# Mutating an antibody Fv against a BrnT family toxin

A tryptophan sits in a loop of our target, a BrnT family toxin from Luteibacter. Together with a nearby glutamate and the leucine-bearing end of the last helix, it formed the site for an antibody Fv.

Target: MTGPRFEWDDEKARKNLSKHGITFTSAAEVFKDAWVLEEPDDRDYSEHRHIAIGVANRQTLFVVFTPRGESIRLISARKAARHEFTRYWNNRLLHA

Starting Fv: VH: QVQLVQSGAEVKKPGASVKVSCKASGYTFTRYYSSWVRQAPGQGLEWMGVINHLGNKHYAQKLQGRVTMTTDTSTSTAYMELRSLRSDDTAVYYCARKSPYSRIVWGQGTTVTVSS VL: DIQMTQSPSSLSASVGDRVTITCRASEDVGTYLSWYQQKPGKAPKLLIYAADNLLTGVPSRFSGSGSGTDFTLTISSLQPEDFATYYCQQKSDSPTFGQGTKLEIK

Backbone model:
């Protein structure tokens, strides 16, 4: 196995699918995107939460996660908002 | 100021491998993407692949199975290794990264010559 | 992979001329297209990204347009330093370059 292992709370995954139409299995694919944008979540002063903006299954997703050693714990996933989508693609277009 | 310094020219025989390094100096991002592009003599640019600081990679389909890209974050160095070299792999190999000023910074190029 | 075809492959023009170079994608790439300039013996230089966004420091005589499959790079008044080869690159999917357009000064 190459790449990180993923974990999540099954109840949160179910709620996320109901609310956003996105499974955590599909959201995990964002971490295979070579152009993924990762940064600390500004809204979380604990600094345990991070965000990733990346492409999975032809969609640009916004994923909230916590690094856990060799694993990534998924917290929520949704389609990127307009400004997040623009930020991802502008960054990608400024690489060769 | 960010500079990308690549390893020196290489002469290889068919079937060998080559590993080109690309070291960033000066101002360095903690999160970066290293792209690799090559150009055969008198020919156009060919995109080879990209690797990010997490080790995520995307290679040109033509090169799948022959190319490996890696990074060493402690030395700010990216590596591109091309195996099973053929004469048509003769090219100048460039690395590139995004700068903090929304520019692409290129290495000076590394000439790889594959001949019997 | 998405094929990028540039036209013309080469052209000669005089200082002051308006020059137009086109790039066609084999499938819809949206606006995810960049233009590069390369001079002999040098690494490429990004001029335009996202079809029409001019990078800071690039002269305003350069402009880009297009979306979908057809794209154009225009130099409104050619200068001696514009002698170079120009490449388009799509980034909608796995990036690919056009074959290049060599611009020679008469």
């Amino acid at each position: 196995m190459t790449g990180p292992r993923f974990e999540w709370d099954d109840e949160k995954a179910r709620k996320n699918l109901s609310k956003h139409g996105i499974t955590f299995t599909s959201a995990a694919e964002v971490f295979k995107d070579a152009w993924v944008l990762e940064e600390p979540d500004d809204r979380d002063y604990s600094e345990h939460r991070h965000i990733a903006i990346g492409v999975a299954n032809r969609q640009t997703l916004f994923v909230v996660f916590t690094p856990r050693g060799e694993s990534i714990r998924l917290i929520s996933a949704r389609k990127a908002a307009r400004h997040e989508f623009t930020r991802y693609w502008n960054n990608r277009l400024l690489h060769a | 100021q960010v500079q990308l310094v690549q390893s020196g020219a290489e002469v290889k025989k068919p079937g060998a491998s080559v590993k080109v390094s690309c070291k960033a100096s000066g101002y360095t991002f903690t999160r970066y993407y290293s792209s690799w592009v090559r150009q055969a003599p008198g020919q156009g640019l060919e995109w080879m692949g990209v690797i990010n600081h997490l080790g995520n990679k995307h290679y040109a389909q033509k090169l799948q199975g022959r190319v490996t890209m890696t990074t060493d974050t402690s030395t700010s160095t990216a590596y591109m290794e091309l195996r099973s070299l053929r004469s048509d792999d003769t090219a100048v190999y460039y690395c590139a990264r995004k700068s903090p000023y929304s520019r692409i910074v290129w290495g000076q190029g590394t000439t790889v010559t594959v001949s019997s | 992979d998405i094929q990028m075809t540039q036209s013309p492959s080469s052209l000669s023009a005089s200082v002051g001329d308006r020059v137009t170079i086109t790039c066609r994608a084999s499938e819809d790439v949206g606006t995810y297209l960049s233009w590069y300039q390369q001079k002999p013996g040098k690494a490429p230089k990004l001029l335009i990204y996202a079809a029409d966004n001019l990078l800071t420091g690039v002269p305003s005589r350069f402009s880009g347009s297009g979306s979908g499959t057809d794209f154009t790079l225009t130099i409104s008044s050619l200068q001696p330093e514009d002698f170079a080869t120009y490449y388009c690159q799509q980034k909608s999917d796995s990036p690919t370059f056009g074959q290049g357009t060599k611009l020679e000064i008469k």

All structures and effects on binding here were computed, not measured. Binder residues carry H: or L: for the heavy or light chain, target residues have no prefix, and numbering is sequential along each chain.

At the start, H:Y33, H:W47, H:V50 and L:P95 surrounded W35, while H:R31 and H:L54 lay against E38. Both chains held the target's tail, L93 through A96. Each candidate was built on the current lead, the best design up to then.

## H:L54->R

With H:L54->R, predicted affinity rose. The CDR-H2 leucine had merely rested against E38. Arginine kept that contact and added a salt bridge, the likely source of the gain. Nearby, H:N52 gained a hydrogen bond to the D33 backbone. This became the current lead.

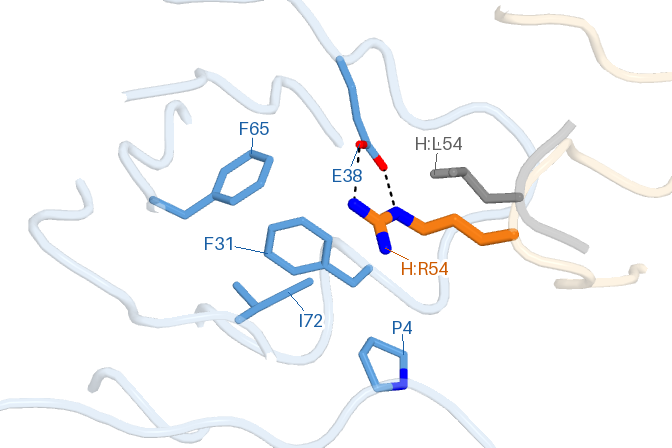
H:L54->R near E38 and F31, with the old side chain gray, the new one orange and target residues blue. In every panel, a dashed line is a polar contact in that particular model; the text goes by what most predictions agree on, which may be fewer bonds.

## H:Y33->D, H:R54->I, L:Y49->D, L:A50->P

H:Y33->D, H:R54->I, L:Y49->D and L:A50->P sent predicted binding far below the current lead. No reliable pose emerged. Plausibly, aspartates were poor substitutes for rings covering W35, L93 and L94, and isoleucine could not pair with E38's charge.

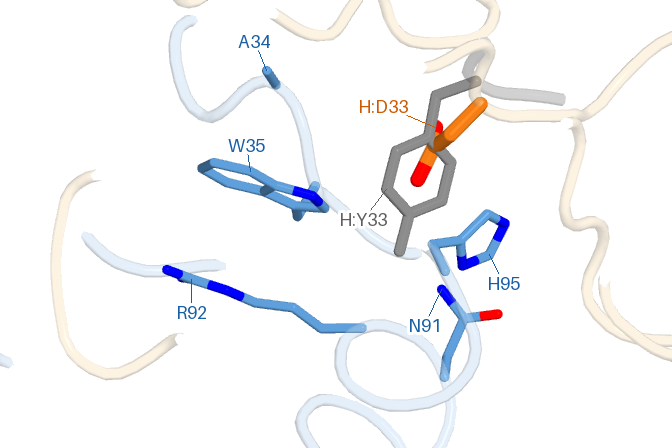
H:Y33->D near W35 and H95, overlaid on the earlier pose.

## H:V50->K, H:N56->K, L:D93->E

Consider H:V50->K, H:N56->K and L:D93->E, which greatly worsened modelled binding. The Fv could not be placed with confidence. Burying lysine where valine had met W35 may have been costly, though no mutation was tested alone.

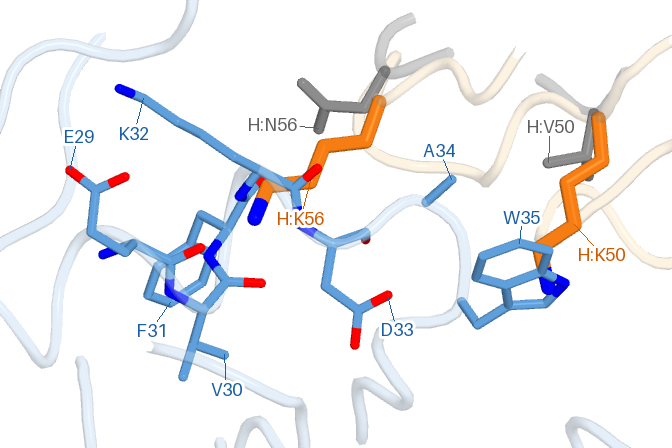
H:N56->K and H:V50->K near K32 and W35, overlaid on the earlier pose.

## H:R31->G, H:N52->R, L:P95->K

With H:R31->G, H:N52->R and L:P95->K, expected affinity fell steeply, and the pose was uncertain. H:N52 had hydrogen-bonded to the D33 and A34 backbone, and L:P95 had flanked W35. Long, charged replacements may not have fitted.

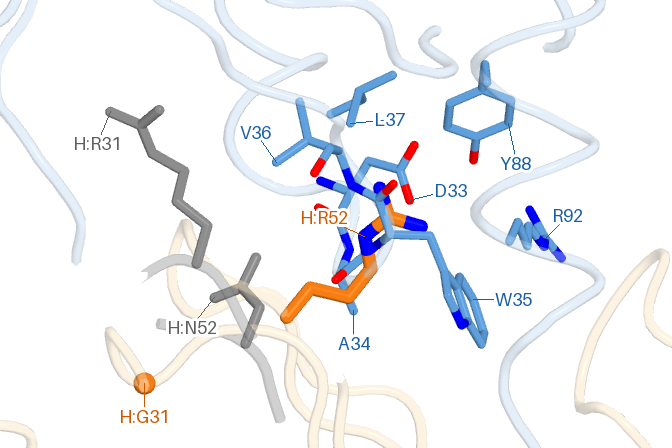
H:N52->R and H:R31->G near D33 through L37, overlaid on the earlier pose.

## H:H53->Y, H:K57->T, H:K98->L

H:H53->Y, H:K57->T and H:K98->L moved predicted binding up. Histidine had only grazed E38, whereas tyrosine packed against it and hydrogen-bonded to it. In CDR-H3, leucine gave up lysine's N91 contact but kept L94 and H95, perhaps better suiting that greasy patch. H:57 stayed peripheral. The credit could not be divided, and all three mutations were carried forward.

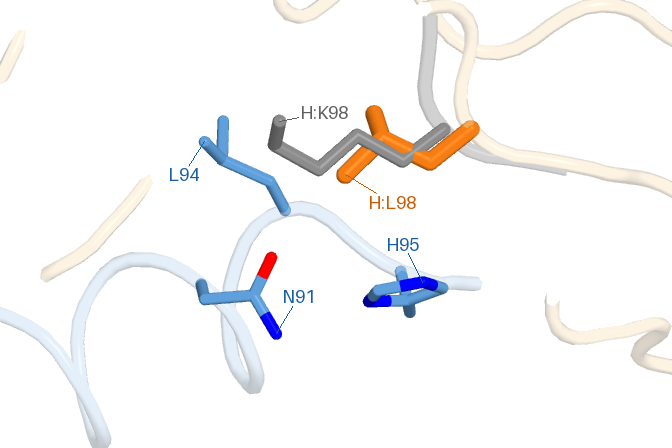
H:K98->L beside N91, L94 and H95.

## H:Y33->R, L:G30->Y, L:Y32->R, L:N53->T

Consider H:Y33->R, L:G30->Y, L:Y32->R and L:N53->T, which improved computed binding. H:R33 preserved tyrosine's packing against W35 and H95 and its bond to the V36 backbone. It added hydrogen bonds to N91 and the backbone of A34 and W35, as suits a side chain rich in donors.

L:R32 met W89 and L93 as tyrosine had, and L:30 and L:53 made no lasting contact. That suggests H:R33 mattered most, without proving it. All four joined the current lead.

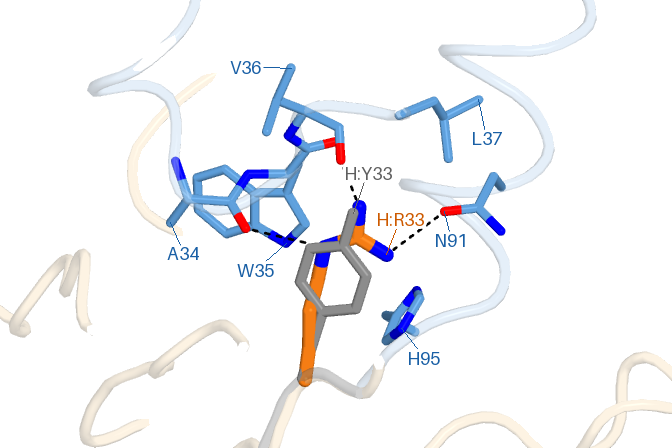
H:Y33->R among A34, W35, V36, N91 and H95.

## L:D93->S

With L:D93->S, predicted affinity stayed about where it was. Both residues only brushed R92, so this CDR-L3 charge apparently contributed little. The mutation was not kept.

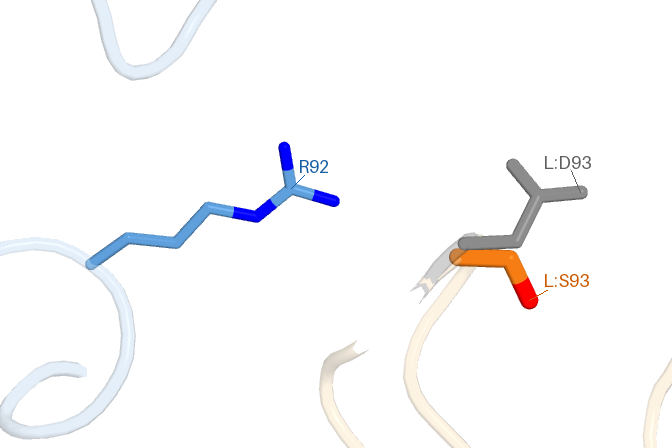
L:D93->S beside R92.

## H:R33->S, H:V50->I, L:K91->L, L:P95->E

H:R33->S, H:V50->I, L:K91->L and L:P95->E drove modelled binding sharply down. Serine lost arginine's hydrogen-bond network, leucine lost lysine's bonds to the L93 and H95 backbone, and H:S35 let go of A96. Isoleucine and glutamate still met W35, the latter adding a hydrogen bond, but that apparently could not compensate.

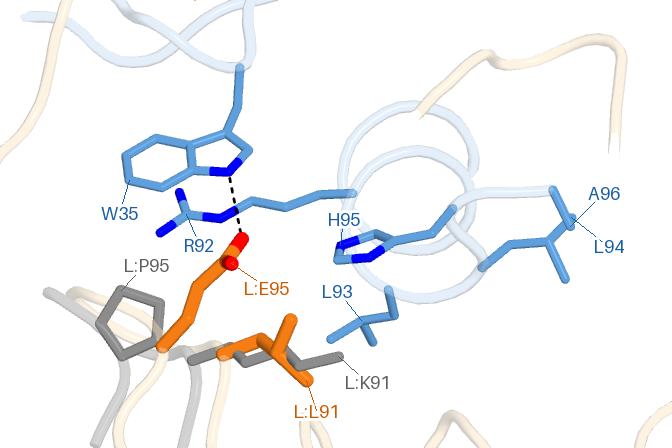
L:K91->L and L:P95->E near W35, L93 and H95.

## H:H58->E

Consider H:H58->E, which left expected binding about level. Histidine's packing against W35 gave way to a hydrogen bond, while H:W47 lost its own W35 contact. The changes may have cancelled out, and the current lead stood.

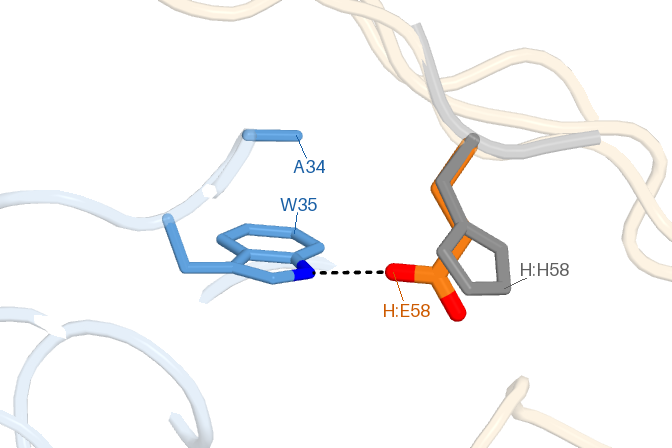
H:H58->E beside A34 and W35.

## L:S34->E

With L:S34->E, predicted affinity fell. The small CDR-L1 serine had hydrogen-bonded to the L93 backbone, whereas glutamate only pressed against that leucine, probably an awkward place for a charge. Across the interface, H:R33 lost its bonds to the A34 and W35 backbone.

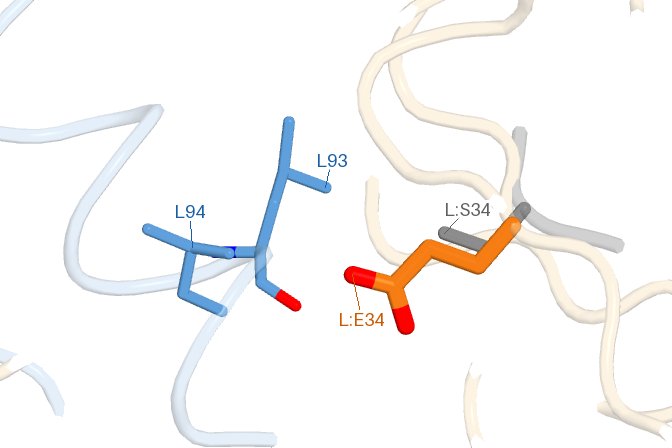
L:S34->E beside L93 and L94.

## H:R31->K

H:R31->K left computed binding essentially flat. A salt bridge from CDR-H1 to E38 became a hydrogen bond to its backbone. With H:R54 still pairing with the acid, that bridge may have been dispensable. The current lead was unchanged.

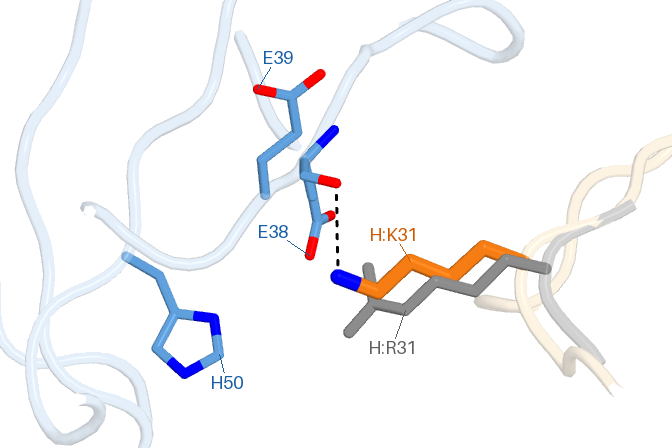
H:R31->K near E38 and E39.

## H:R54->P

Consider H:R54->P, which worsened predicted binding. Proline made no stable target contact, so the salt bridge vanished, and neighbouring H:Y53 stopped packing against E38. Lost charge pairing was the likely cause, though proline may also have distorted the loop.

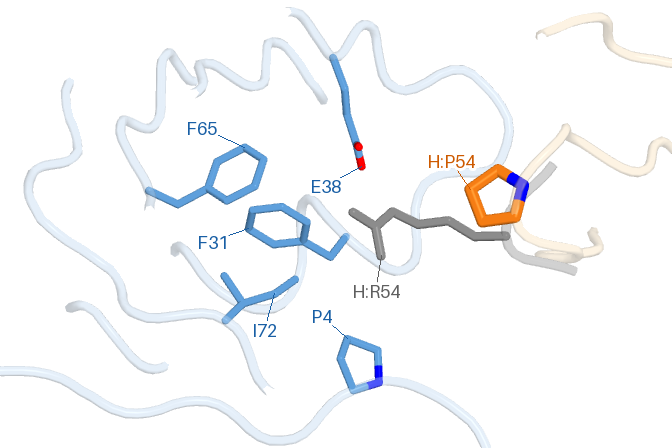
H:R54->P near E38, F31 and F65.

## H:R54->G, L:Y49->F, L:Q89->S, L:K91->A

With H:R54->G, L:Y49->F, L:Q89->S and L:K91->A, modelled affinity plunged. There was no trustworthy pose to inspect, but glycine and alanine removed side chains that had held E38 and the tail's backbone, possibly loosening both regions at once.

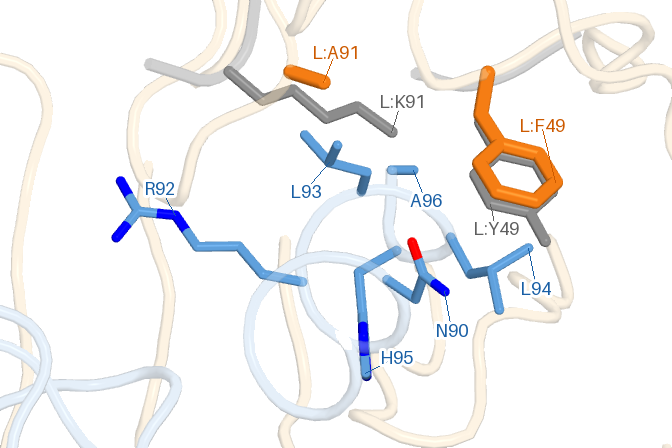
L:K91->A and L:Y49->F near L93 through H95, overlaid on the earlier pose.

## H:R33->Y, H:R54->L, H:L98->A

H:R33->Y, H:R54->L and H:L98->A pushed predicted binding far down. The first two restored starting residues, giving up the E38 salt bridge and hydrogen bonds to A34, W35 and N91. Alanine still met H95 but fell short of L94. These losses probably compounded.

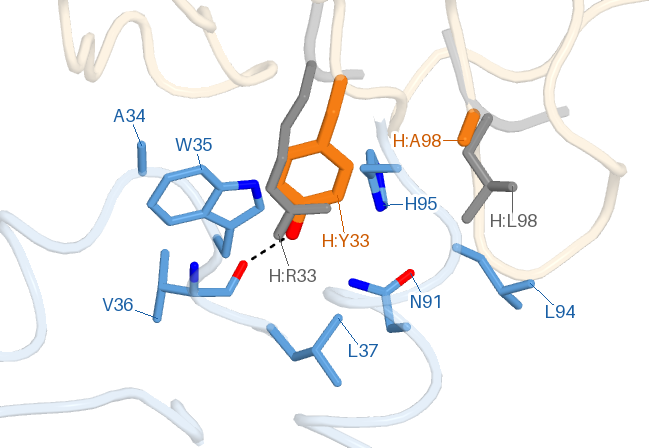
H:R33->Y and H:L98->A near W35, L94 and H95.

## H:R31->N

Consider H:R31->N, which made little difference to expected binding. Asparagine hardly reached E38, strengthening the inference that a salt bridge from this position was optional. The current lead stayed.

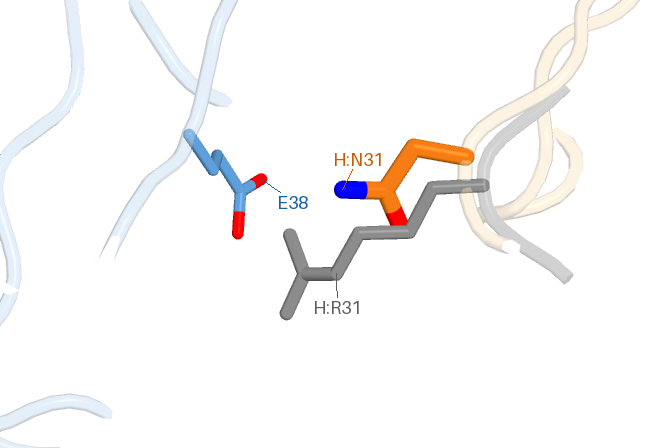
H:R31->N beside E38.

## H:R31->D, H:Y53->I, H:R54->Q, L:L55->F

With H:R31->D, H:Y53->I, H:R54->Q and L:L55->F, computed affinity dropped sharply. E38 lost its salt bridges and its bond to tyrosine. Phenylalanine made fuller contact with L94 than leucine had, but seemingly too little to offset abandoning the glutamate.

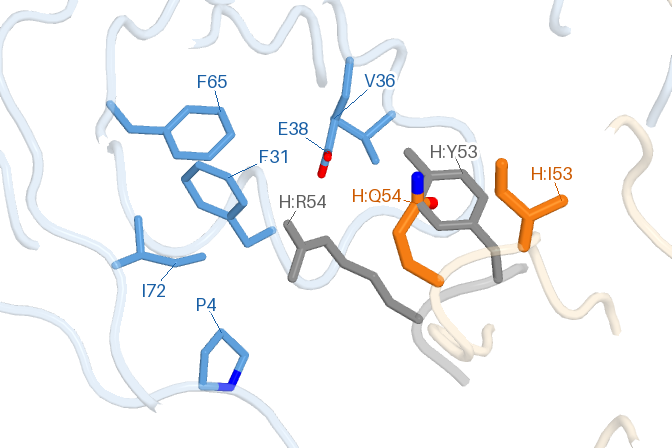
H:R54->Q and H:Y53->I near V36 and E38.

## H:V50->L, H:L98->Q, H:I104->Y, L:A50->I

H:V50->L, H:L98->Q, H:I104->Y and L:A50->I brought predicted binding down. H:L50 added contact with A34, and H:Y104 bonded to the A96 backbone. However, both mutated CDR-H3 positions lost L94, suggesting that its hydrophobic cover was worth more than those gains.

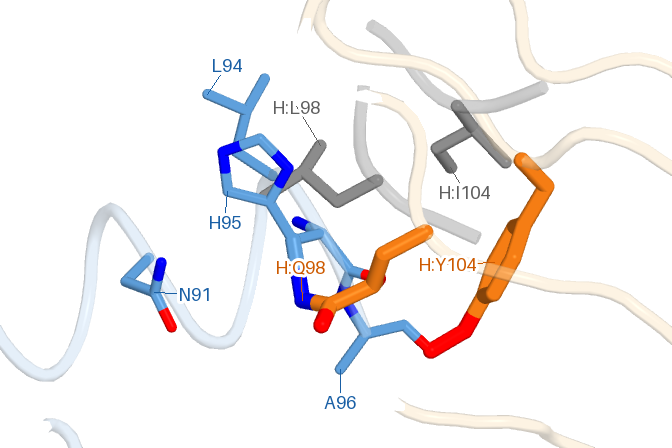
H:L98->Q and H:I104->Y near L94, H95 and A96.

## H:R54->L, L:Y49->N, L:A50->I

Consider H:R54->L, L:Y49->N and L:A50->I, which weakened modelled binding. Leucine again forfeited the E38 salt bridge. Asparagine bonded to the L93 backbone but lost the framework tyrosine's contacts with N90 and L94, while L:I50 only skimmed the helix. Either loss could have contributed.

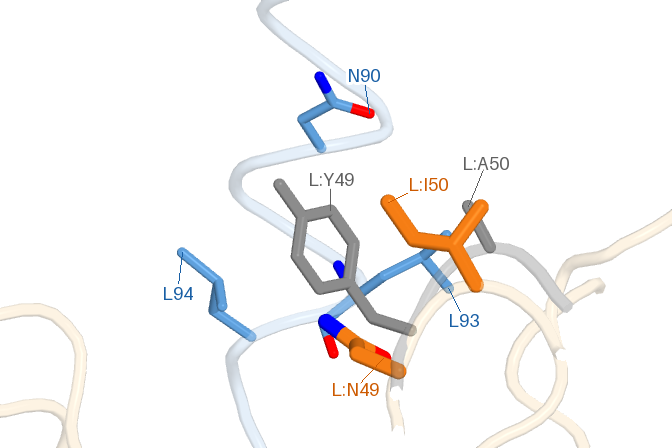
L:Y49->N and L:A50->I near N90, L93 and L94.

## The resulting design

The best design overall was the candidate that introduced H:Y33->R. It also carried H:H53->Y, H:L54->R, H:K57->T, H:K98->L, L:G30->Y, L:Y32->R and L:N53->T. Its predicted binding was far better than the starting Fv's, with a confidently modelled interface.

Final Fv: VH: QVQLVQSGAEVKKPGASVKVSCKASGYTFTRYRSSWVRQAPGQGLEWMGVINYRGNTHYAQKLQGRVTMTTDTSTSTAYMELRSLRSDDTAVYYCARLSPYSRIVWGQGTTVTVSS VL: DIQMTQSPSSLSASVGDRVTITCRASEDVYTRLSWYQQKPGKAPKLLIYAADTLLTGVPSRFSGSGSGTDFTLTISSLQPEDFATYYCQQKSDSPTFGQGTKLEIK

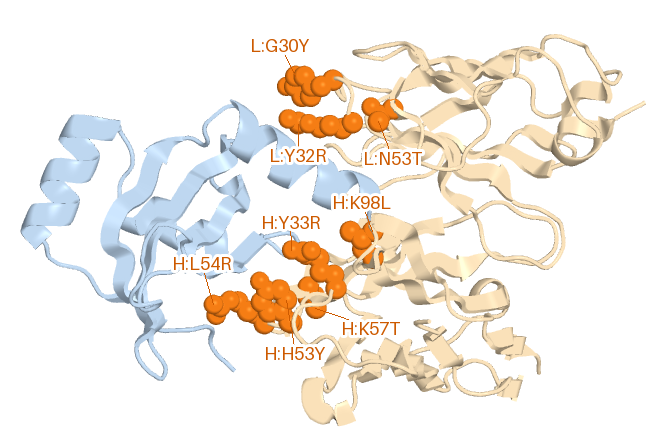
The final complex, with the target pale blue, the binder pale orange and mutated side chains as orange spheres.

## What this target wants

At E38, the predictions favored arginine at H:54, the preference best supported by single mutations. Tyrosine at H:53 added packing and a hydrogen bond, while H:31 tolerated lysine or asparagine.

Around W35, they favored hydrogen-bond donors for the target's backbone, H:R33 and H:N52, with nonpolar H:W47, H:V50 and L:P95 against the ring. The tail called for a similar mix: H:L98, H:I104 and L:Y49 covering its leucines, and L:S34, L:K91 and H:S35 bonding to its backbone. Most of these roles were inferred from contacts and grouped mutations.

The predictions argued against replacing H:R54 or putting glutamate at L:34. More tentatively, they discouraged short side chains at H:33, charges at H:50 or L:95, removing L:K91, and uncovering L94.